# Shaping a minibinder against an HxlR-family regulator

The surface covered by this binder was a mostly helical face of an HxlR-family transcriptional regulator from Microbacteriaceae, where leucines, valines and other nonpolar residues lay among charged side chains. The binder, a 72-residue miniprotein, met that face mainly with its second and third helices.

Target sequence: MTITDASARRPATPADLSDTAAGFDACDAPPACDVENSEARIVRDLLSRVGDKWSLLVIRMLHEHAMRFTELHRSIDGISHRMLTQTLRNLERDGLVSRTSYPEIPPRVEYAATDLGRSLALPVLGLVEWASANHASITSARDAFDAARD

Starting binder: DEIKELKKKAQKLMKKVKGDLFYVIGFVFDAIVALMKEDDDDDDDDEEKKEEKRERIRRLLKRILEILEKLQ

Modelled complex:
């Protein structure tokens, strides 16, 4: 990863002998220097979960009881092993699903929805309500667009 | 009592929802039902707080019912 603006990632103003890059390197040189504040990242991630079919389906399957990976995979038609793995990792990272490893040989691993994960239902309800309230307007716009393309 | 009737009505309308929308609305409905089960098992002594939870559940059920009726 080249530091495209870093040989001086910061403006090399004449005020300070251009040591701005040194202060940047004190960040332990992570290449991602466009990190948003934590609130903005959480908002972006939440919007992604609300629009992600697999994420909502996984949380739904887990609402009653904890399940193992294989049980979840069987319960969700059409999800690949890779997609379920990635979905669970994302949900666990966001605190929407918990992963518990029981000390057996081999270890038994189960997933469960958290209270935070279930609370996502409120924003989803709001979005569905918006879509329902605007359904006629959206349908009219689609019809006009489609008719103009004929 | 009213809450149980609202739940039954929503369940009936849910059976008519098709496709991917069933999964989204089902996710919302199942979350509301989980709140109802949690309230039943809560040994909270505060009757006013318990009534607030029931009123919240009732409003959520009415909101999802309005959507379900429009989707018919």
């Amino acid at each position: 990863m080249t530091i495209t603006d870093a040989s001086a990632r910061r403006p090399a103003t004449p005020a300070d002998l251009s040591d701005t890059a040194a202060g940047f390197d004190a960040c332990d040189a992570p290449p991602a220097c466009d990190v948003e504040n934590s609130e903005a990242r959480i908002v972006r991630d939440l919007l992604s979960r609300v629009g992600d079919k697999w994420s909502l389906l996984v949380i739904r399957m887990l609402h009653e009881h904890a399940m193992r990976f294989t049980e979840l995979h069987r319960s969700i038609d059409g999800i690949s092993h890779r997609m379920l793995t990635q979905t669970l990792r994302n949900l666990e990272r966001d605190g929407l699903v918990s992963r518990t490893s029981y000390p057996e040989i081999p270890p038994r691993v189960e997933y469960a929805a958290t209270d935070l994960g279930r609370s996502l239902a409120l924003p989803v309800l709001g979005l569905v309500e918006w879509a329902s309230a605007n359904h006629a307007s959206i349908t009219s716009a689609r019809d006009a667009f489609d008719a103009a393309r004929d | 009592d009213e809450i149980k009737e609202l739940k039954k009505k929503a369940q009936k309308l849910m059976k008519k929802v098709k496709g991917d929308l069933f999964y989204v609305i089902g996710f919302v409905f199942d979350a509301i039902v989980a709140l109802m089960k949690e309230d039943d098992d809560d040994d909270d002594d505060d009757e006013e707080k318990k009534e607030e939870k029931r009123e919240r559940i009732r409003r959520l059920l009415k909101r999802i019912l309005e959507i379900l009726e429009k989707l018919q």

All structures and verdicts on binding here came from computation, and none from measurement. Each variant was made from the working design, the best so far, and compared with it. Swaps always refer to the binder, and target residues are identified as such.

## Helix 2 beside the target's R118

All told, the F22G and A34H variant was predicted to bind more strongly. On helix 2, A34 had hardly reached the target's R118, whereas histidine lay against it. Glycine gave up most of F22's contact with the target's R60. Filling the space by that first arginine may have helped, but the swaps were not separated. Both entered the working design.

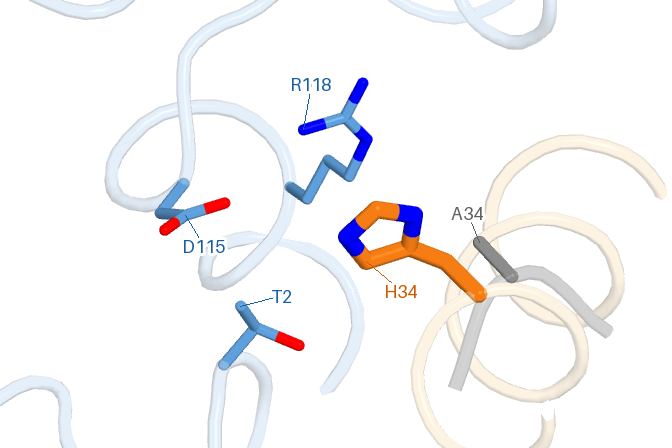
A34H near the target's D115 and R118, with the old side chain gray, the new one orange and target residues blue. In every panel, a dashed line is a polar contact in that particular model; the text goes by what most predictions agree on, which may be fewer bonds.

Against the target, H34R with R56E made for a worse predicted binder. Arginine kept histidine's contact with the target's R118 but brought a positive charge close to it, a plausible source of repulsion. Position 56, on helix 3, had no lasting contact before or after. The working design stood.

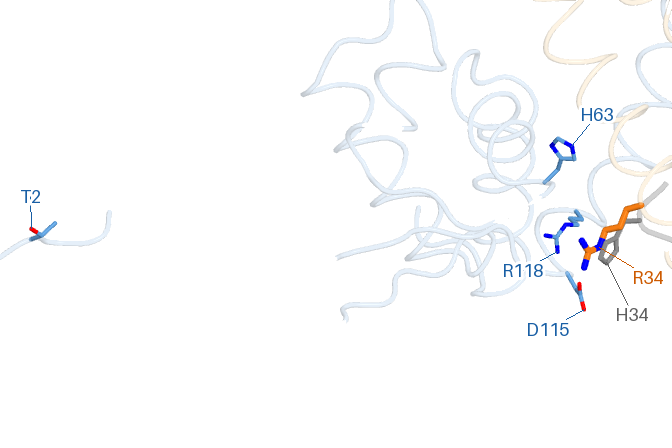
H34R near the target's D115 and R118.

If tested, A31P with L60F would be expected to fall far behind the working design. Proline rested on the target's A121, which A31 had only grazed, and phenylalanine kept the binder's contact with the target's L122. These contacts did not explain the loss, though proline, lacking a backbone NH, may have strained helix 2. Neither swap was kept.

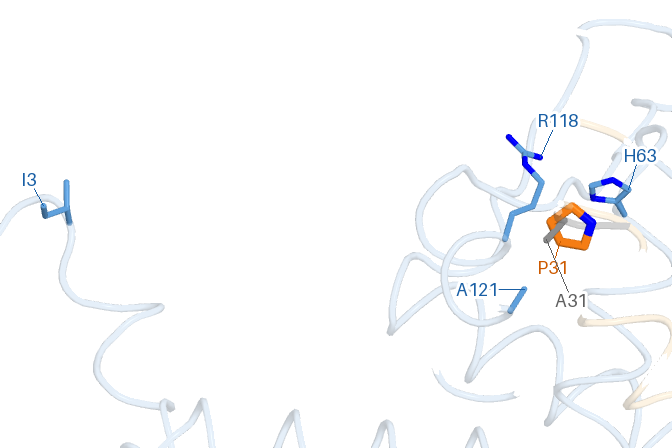
A31P near the target's R118 and A121.

## The nonpolar patch and its rim

For F27E with L60W, the forecast was much weaker binding. The binder's F27 had nestled among the target's L56, I59, R60, L120, A121 and V124, while its L60 had met the target's L122. The variant could not be placed reliably, so its contacts were unknown. A charge in that greasy pocket seemed a likely cause, although tryptophan's bulk could have contributed. Both were dropped.

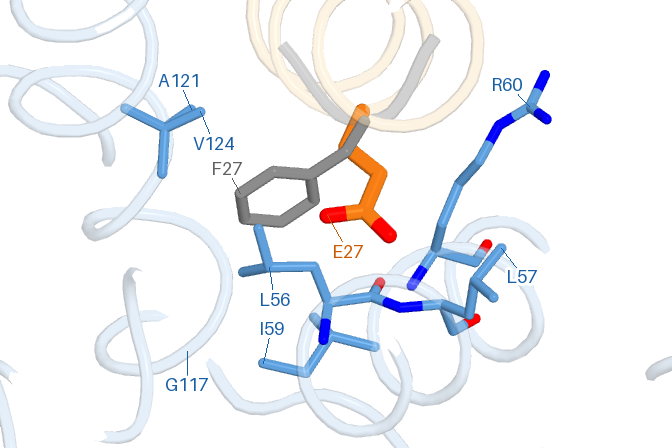
F27E among the target's L56, I59, A121 and V124, with the variant laid onto the earlier design's pose.

Overall, the R56S and R63K variant was modelled as binding far more weakly. On helix 3, R63 had lain against the target's L125 and formed a salt bridge with its E129. Lysine preserved the charge yet retained only a packing contact with that glutamate. Position 56 again held no steady contact, and the pair was set aside.

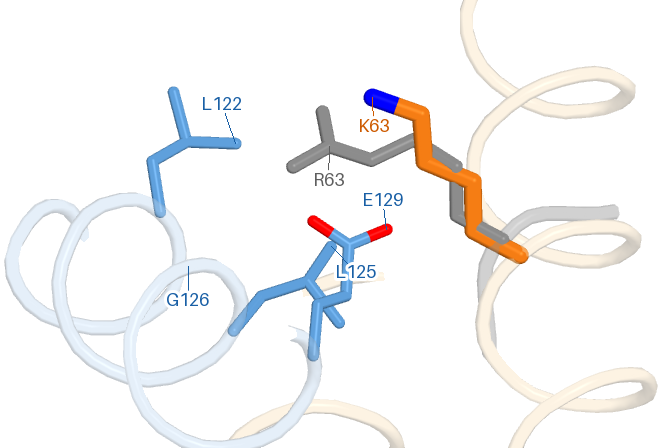
R63K near the target's L125 and E129.

H34Y with L35M made for an essentially unchanged binder in the predictions. Tyrosine leaned on the target's R118 as histidine had, suggesting that either uncharged ring could serve. Neither leucine nor methionine at 35 engaged the target consistently. The working design kept H34 and L35.

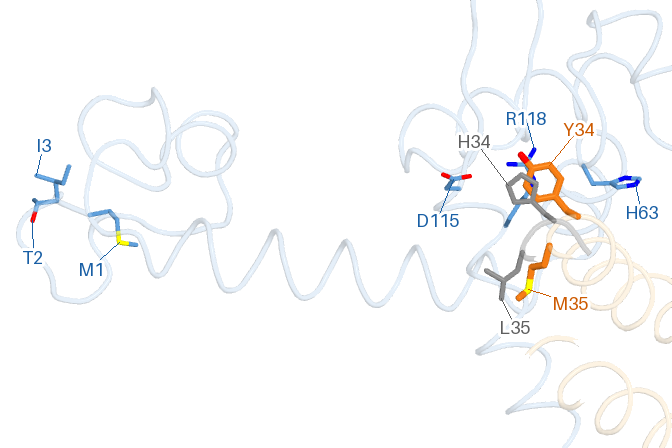
H34Y and L35M near the target's D115 and R118.

## Along the target's R60

In a test, Y23N with D30F would be expected to come out ahead. Asparagine kept Y23's contact with the target's L57 and added a hydrogen bond to its R60. Position 30 traded a salt bridge to that arginine, and a backbone hydrogen bond with the target's H63, for a ring lying against both. The binder's G22 also gained a backbone hydrogen bond to the arginine, while F27 lost touch with it. An exposed salt bridge may have been worth less than this combined packing and bonding. Both swaps were carried forward.

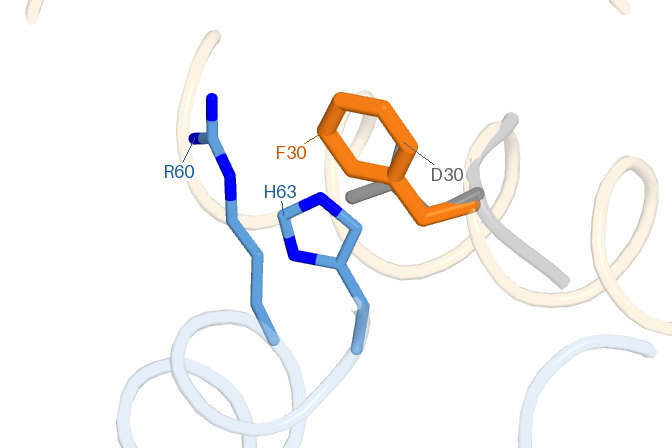
D30F beside the target's R60 and H63.

The computed effect of N23D with H34R was to weaken binding. Aspartate turned the hydrogen bond with the target's R60 into a salt bridge, which looked attractive. Arginine at 34, however, lost a hydrogen bond that histidine now made to the target's R118 and again put like charges together. That repeated feature made H34R the likelier culprit. Neither was retained.

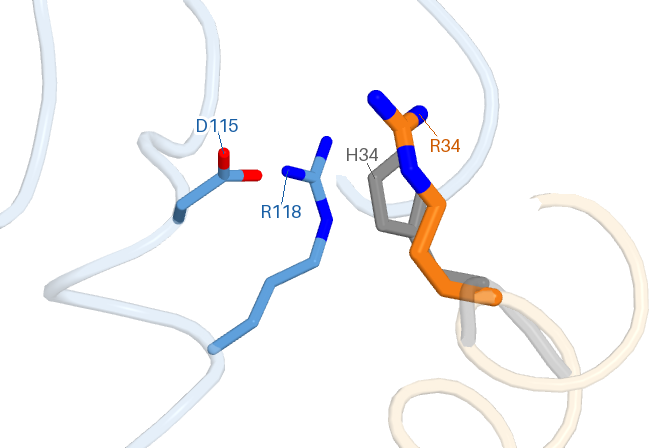
H34R beside the target's D115 and R118.

Taken together, N23L and F27Y were predicted to bind more weakly. Leucine still touched the target's L57, but only a backbone hydrogen bond now linked it to the target's R60. Tyrosine preserved F27's packing and added hydrogen bonds to the backbone of the target's G117 and A121, while the binder's D20 gained a salt bridge with the target's K53. The added bonds may not have repaid burying a hydroxyl or losing asparagine's amide. The working design was unchanged.

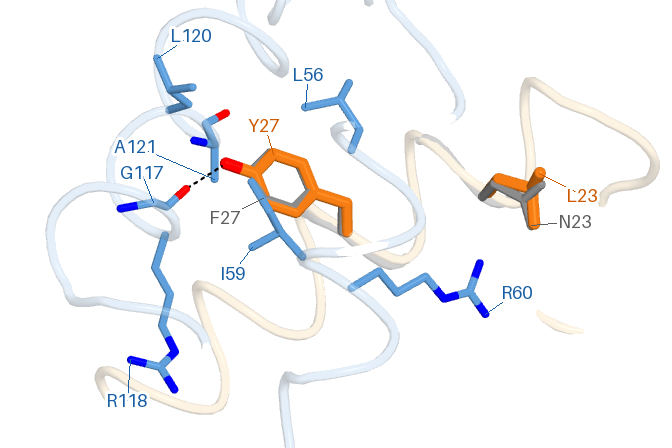
F27Y and N23L near the target's L56, R60, G117 and A121.

## Polar edges at the target's E129 and H63

R63Q with K70R made for a much worse binder in the modelling. Glutamine hydrogen-bonded to the target's E129 but surrendered the salt bridge and the contact with its L125. Arginine at 70 formed a hydrogen bond with the target's S132, which lysine had merely brushed. That apparently could not compensate, and both swaps were discarded.

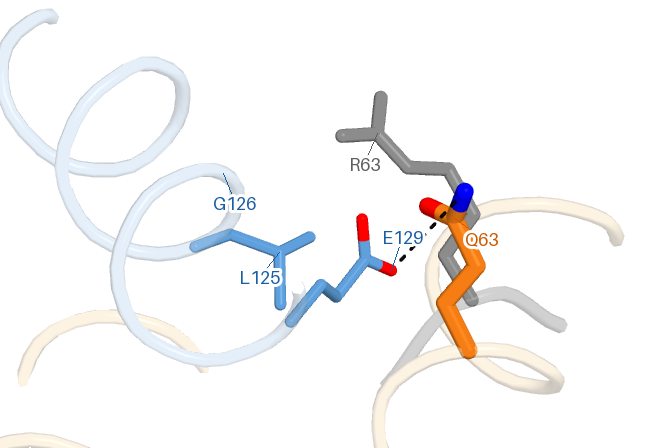
R63Q near the target's L125 and E129.

Put to a test, F27I with F30Y would be expected to trail by a wide margin. Isoleucine met the target's L56 and R60 but lost its I59, L120, A121 and V124, probably leaving the pocket underfilled. Tyrosine left the target's R60 and lay against its H63 and E64. The binder also lost G22's hydrogen bond and its contact with the target's L122. Both phenylalanines stayed.

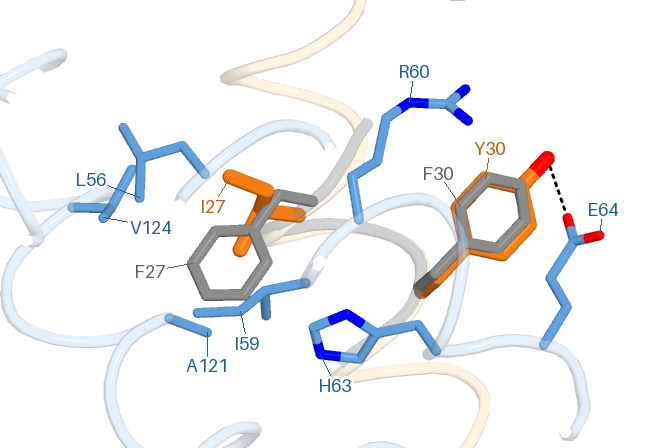
F27I and F30Y near the target's L56, R60, H63 and E64.

The prediction for V24A with F30Y was weaker binding. Valine and alanine at 24 both just skimmed the target's V124 and V128. Tyrosine again kept the target's H63 but lost its R60, and the binder's L60 again came away from the target's L122. The recurrence suggested that the hydroxyl disturbed the fit. Neither swap was adopted.

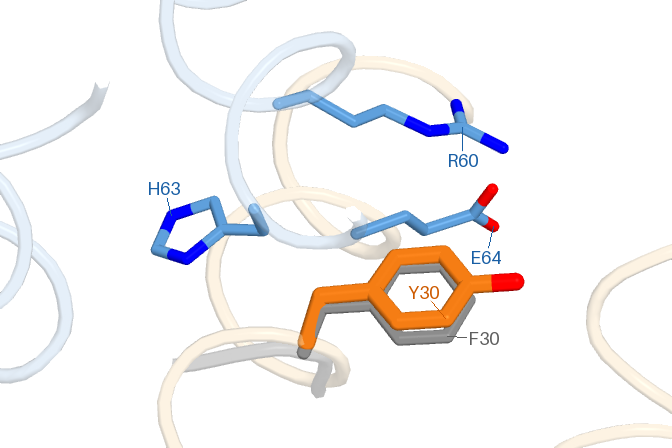
F30Y near the target's R60, H63 and E64.

On balance, the A31D and H34Y variant was computed to bind more weakly. A31 had by now settled against the target's R118; aspartate instead touched its A121 and made a backbone hydrogen bond with its H63. Tyrosine kept histidine's packing without its hydrogen bond, and G22's bond to the target's R60 disappeared. Since tyrosine had been tolerated earlier, suspicion fell mainly on crowding a charge into position 31. The pair was dropped.

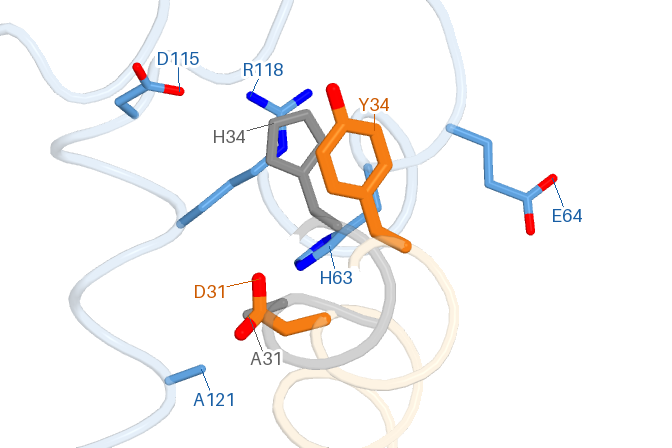
A31D and H34Y near the target's H63, R118 and A121.

## Around the target's L57 and L125

G22V with N23F made for a far poorer predicted binder. Phenylalanine covered the target's L57 and R60, and valine scarcely reached that arginine, but the hydrogen bonds from both binder positions were gone. This corner seemed to favor those bonds over added bulk, so G22 and N23 remained.

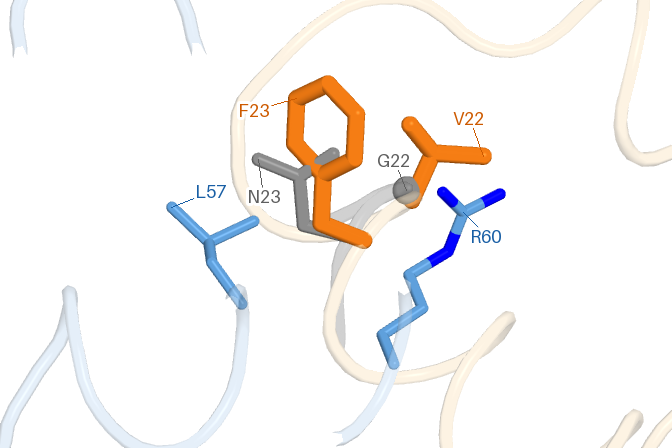
G22V and N23F beside the target's L57 and R60.

If tested, R56V with R63K would be expected to lag behind the working design. Valine lost R56's faint contact with the target's L122. This time lysine preserved both the packing on the target's L125 and E129 and the salt bridge, so the contacts offered little explanation. Arginine's broader charged tip may have mattered, or R56 may have supported the binder's fold. Both arginines stayed.

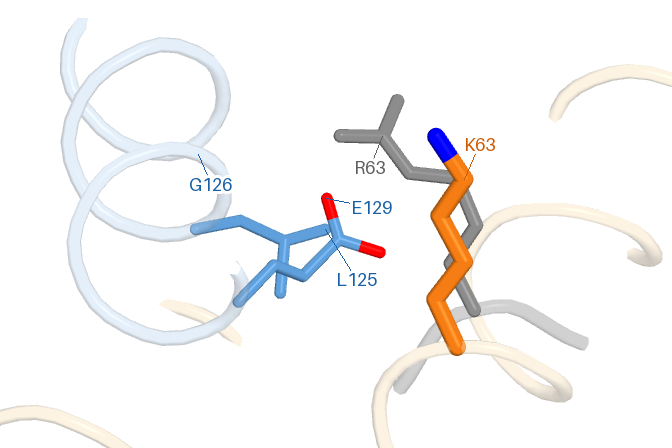
R63K beside the target's L125 and E129.

For V28I with I64L, the calculations pointed to stronger binding. On helix 2, isoleucine kept valine's contacts with the target's V124 and L125 but left its A121. On helix 3, leucine just reached the target's L125, whereas I64 had made no steady contact. A snugger nonpolar fit was plausible, though such small shifts did not establish it. Both swaps were kept.

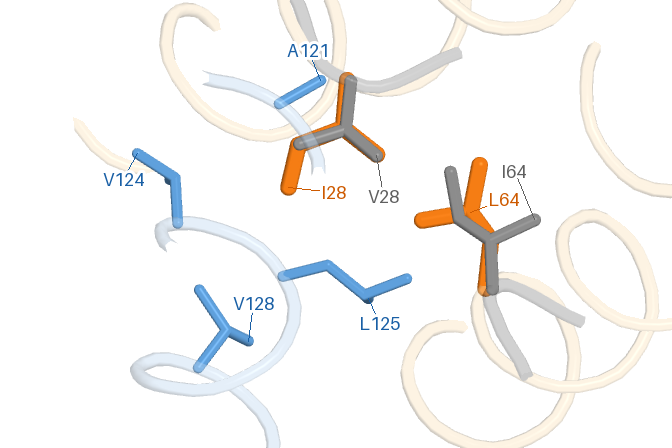
V28I and I64L near the target's V124 and L125.

## The interface as a whole

The best design combined F22G, Y23N, V28I, D30F, A34H and I64L. Its interface was modelled with confidence, and its predicted binding was far stronger than that of the starting binder.

Final binder: DEIKELKKKAQKLMKKVKGDLGNVIGFIFFAIVHLMKEDDDDDDDDEEKKEEKRERIRRLLKRLLEILEKLQ

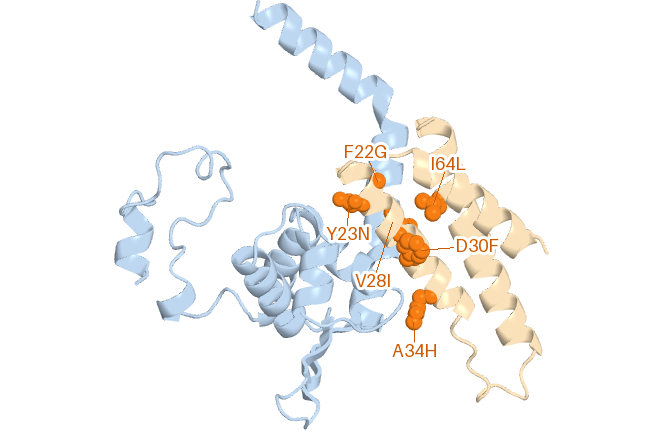
The final complex, with the target pale blue, the binder pale orange and side chains that differ from the start as orange spheres.

Because swaps came in pairs, the preferences at single positions remained inferences. The predictions favored phenylalanine at binder position 27, in the pocket lined by the target's L56, I59, L120, A121 and V124. Beside it, the binder's aliphatic I28, L60 and I67 covered the target's stretch from L122 to V128. At the rim, they favored glycine at 22 and asparagine at 23 near the target's L57 and R60, phenylalanine at 30 across its R60 and H63, and alanine at 31 with an uncharged ring at 34 against its R118. Arginine at 63 suited the target's L125 and E129.

The predictions argued against a positive charge at binder position 34, proline or aspartate at 31, bulky nonpolar residues at 22 and 23, and tyrosine at 30. They also favored leaving F27 and R63 alone, since even variants carrying close chemical relatives at those positions fell behind.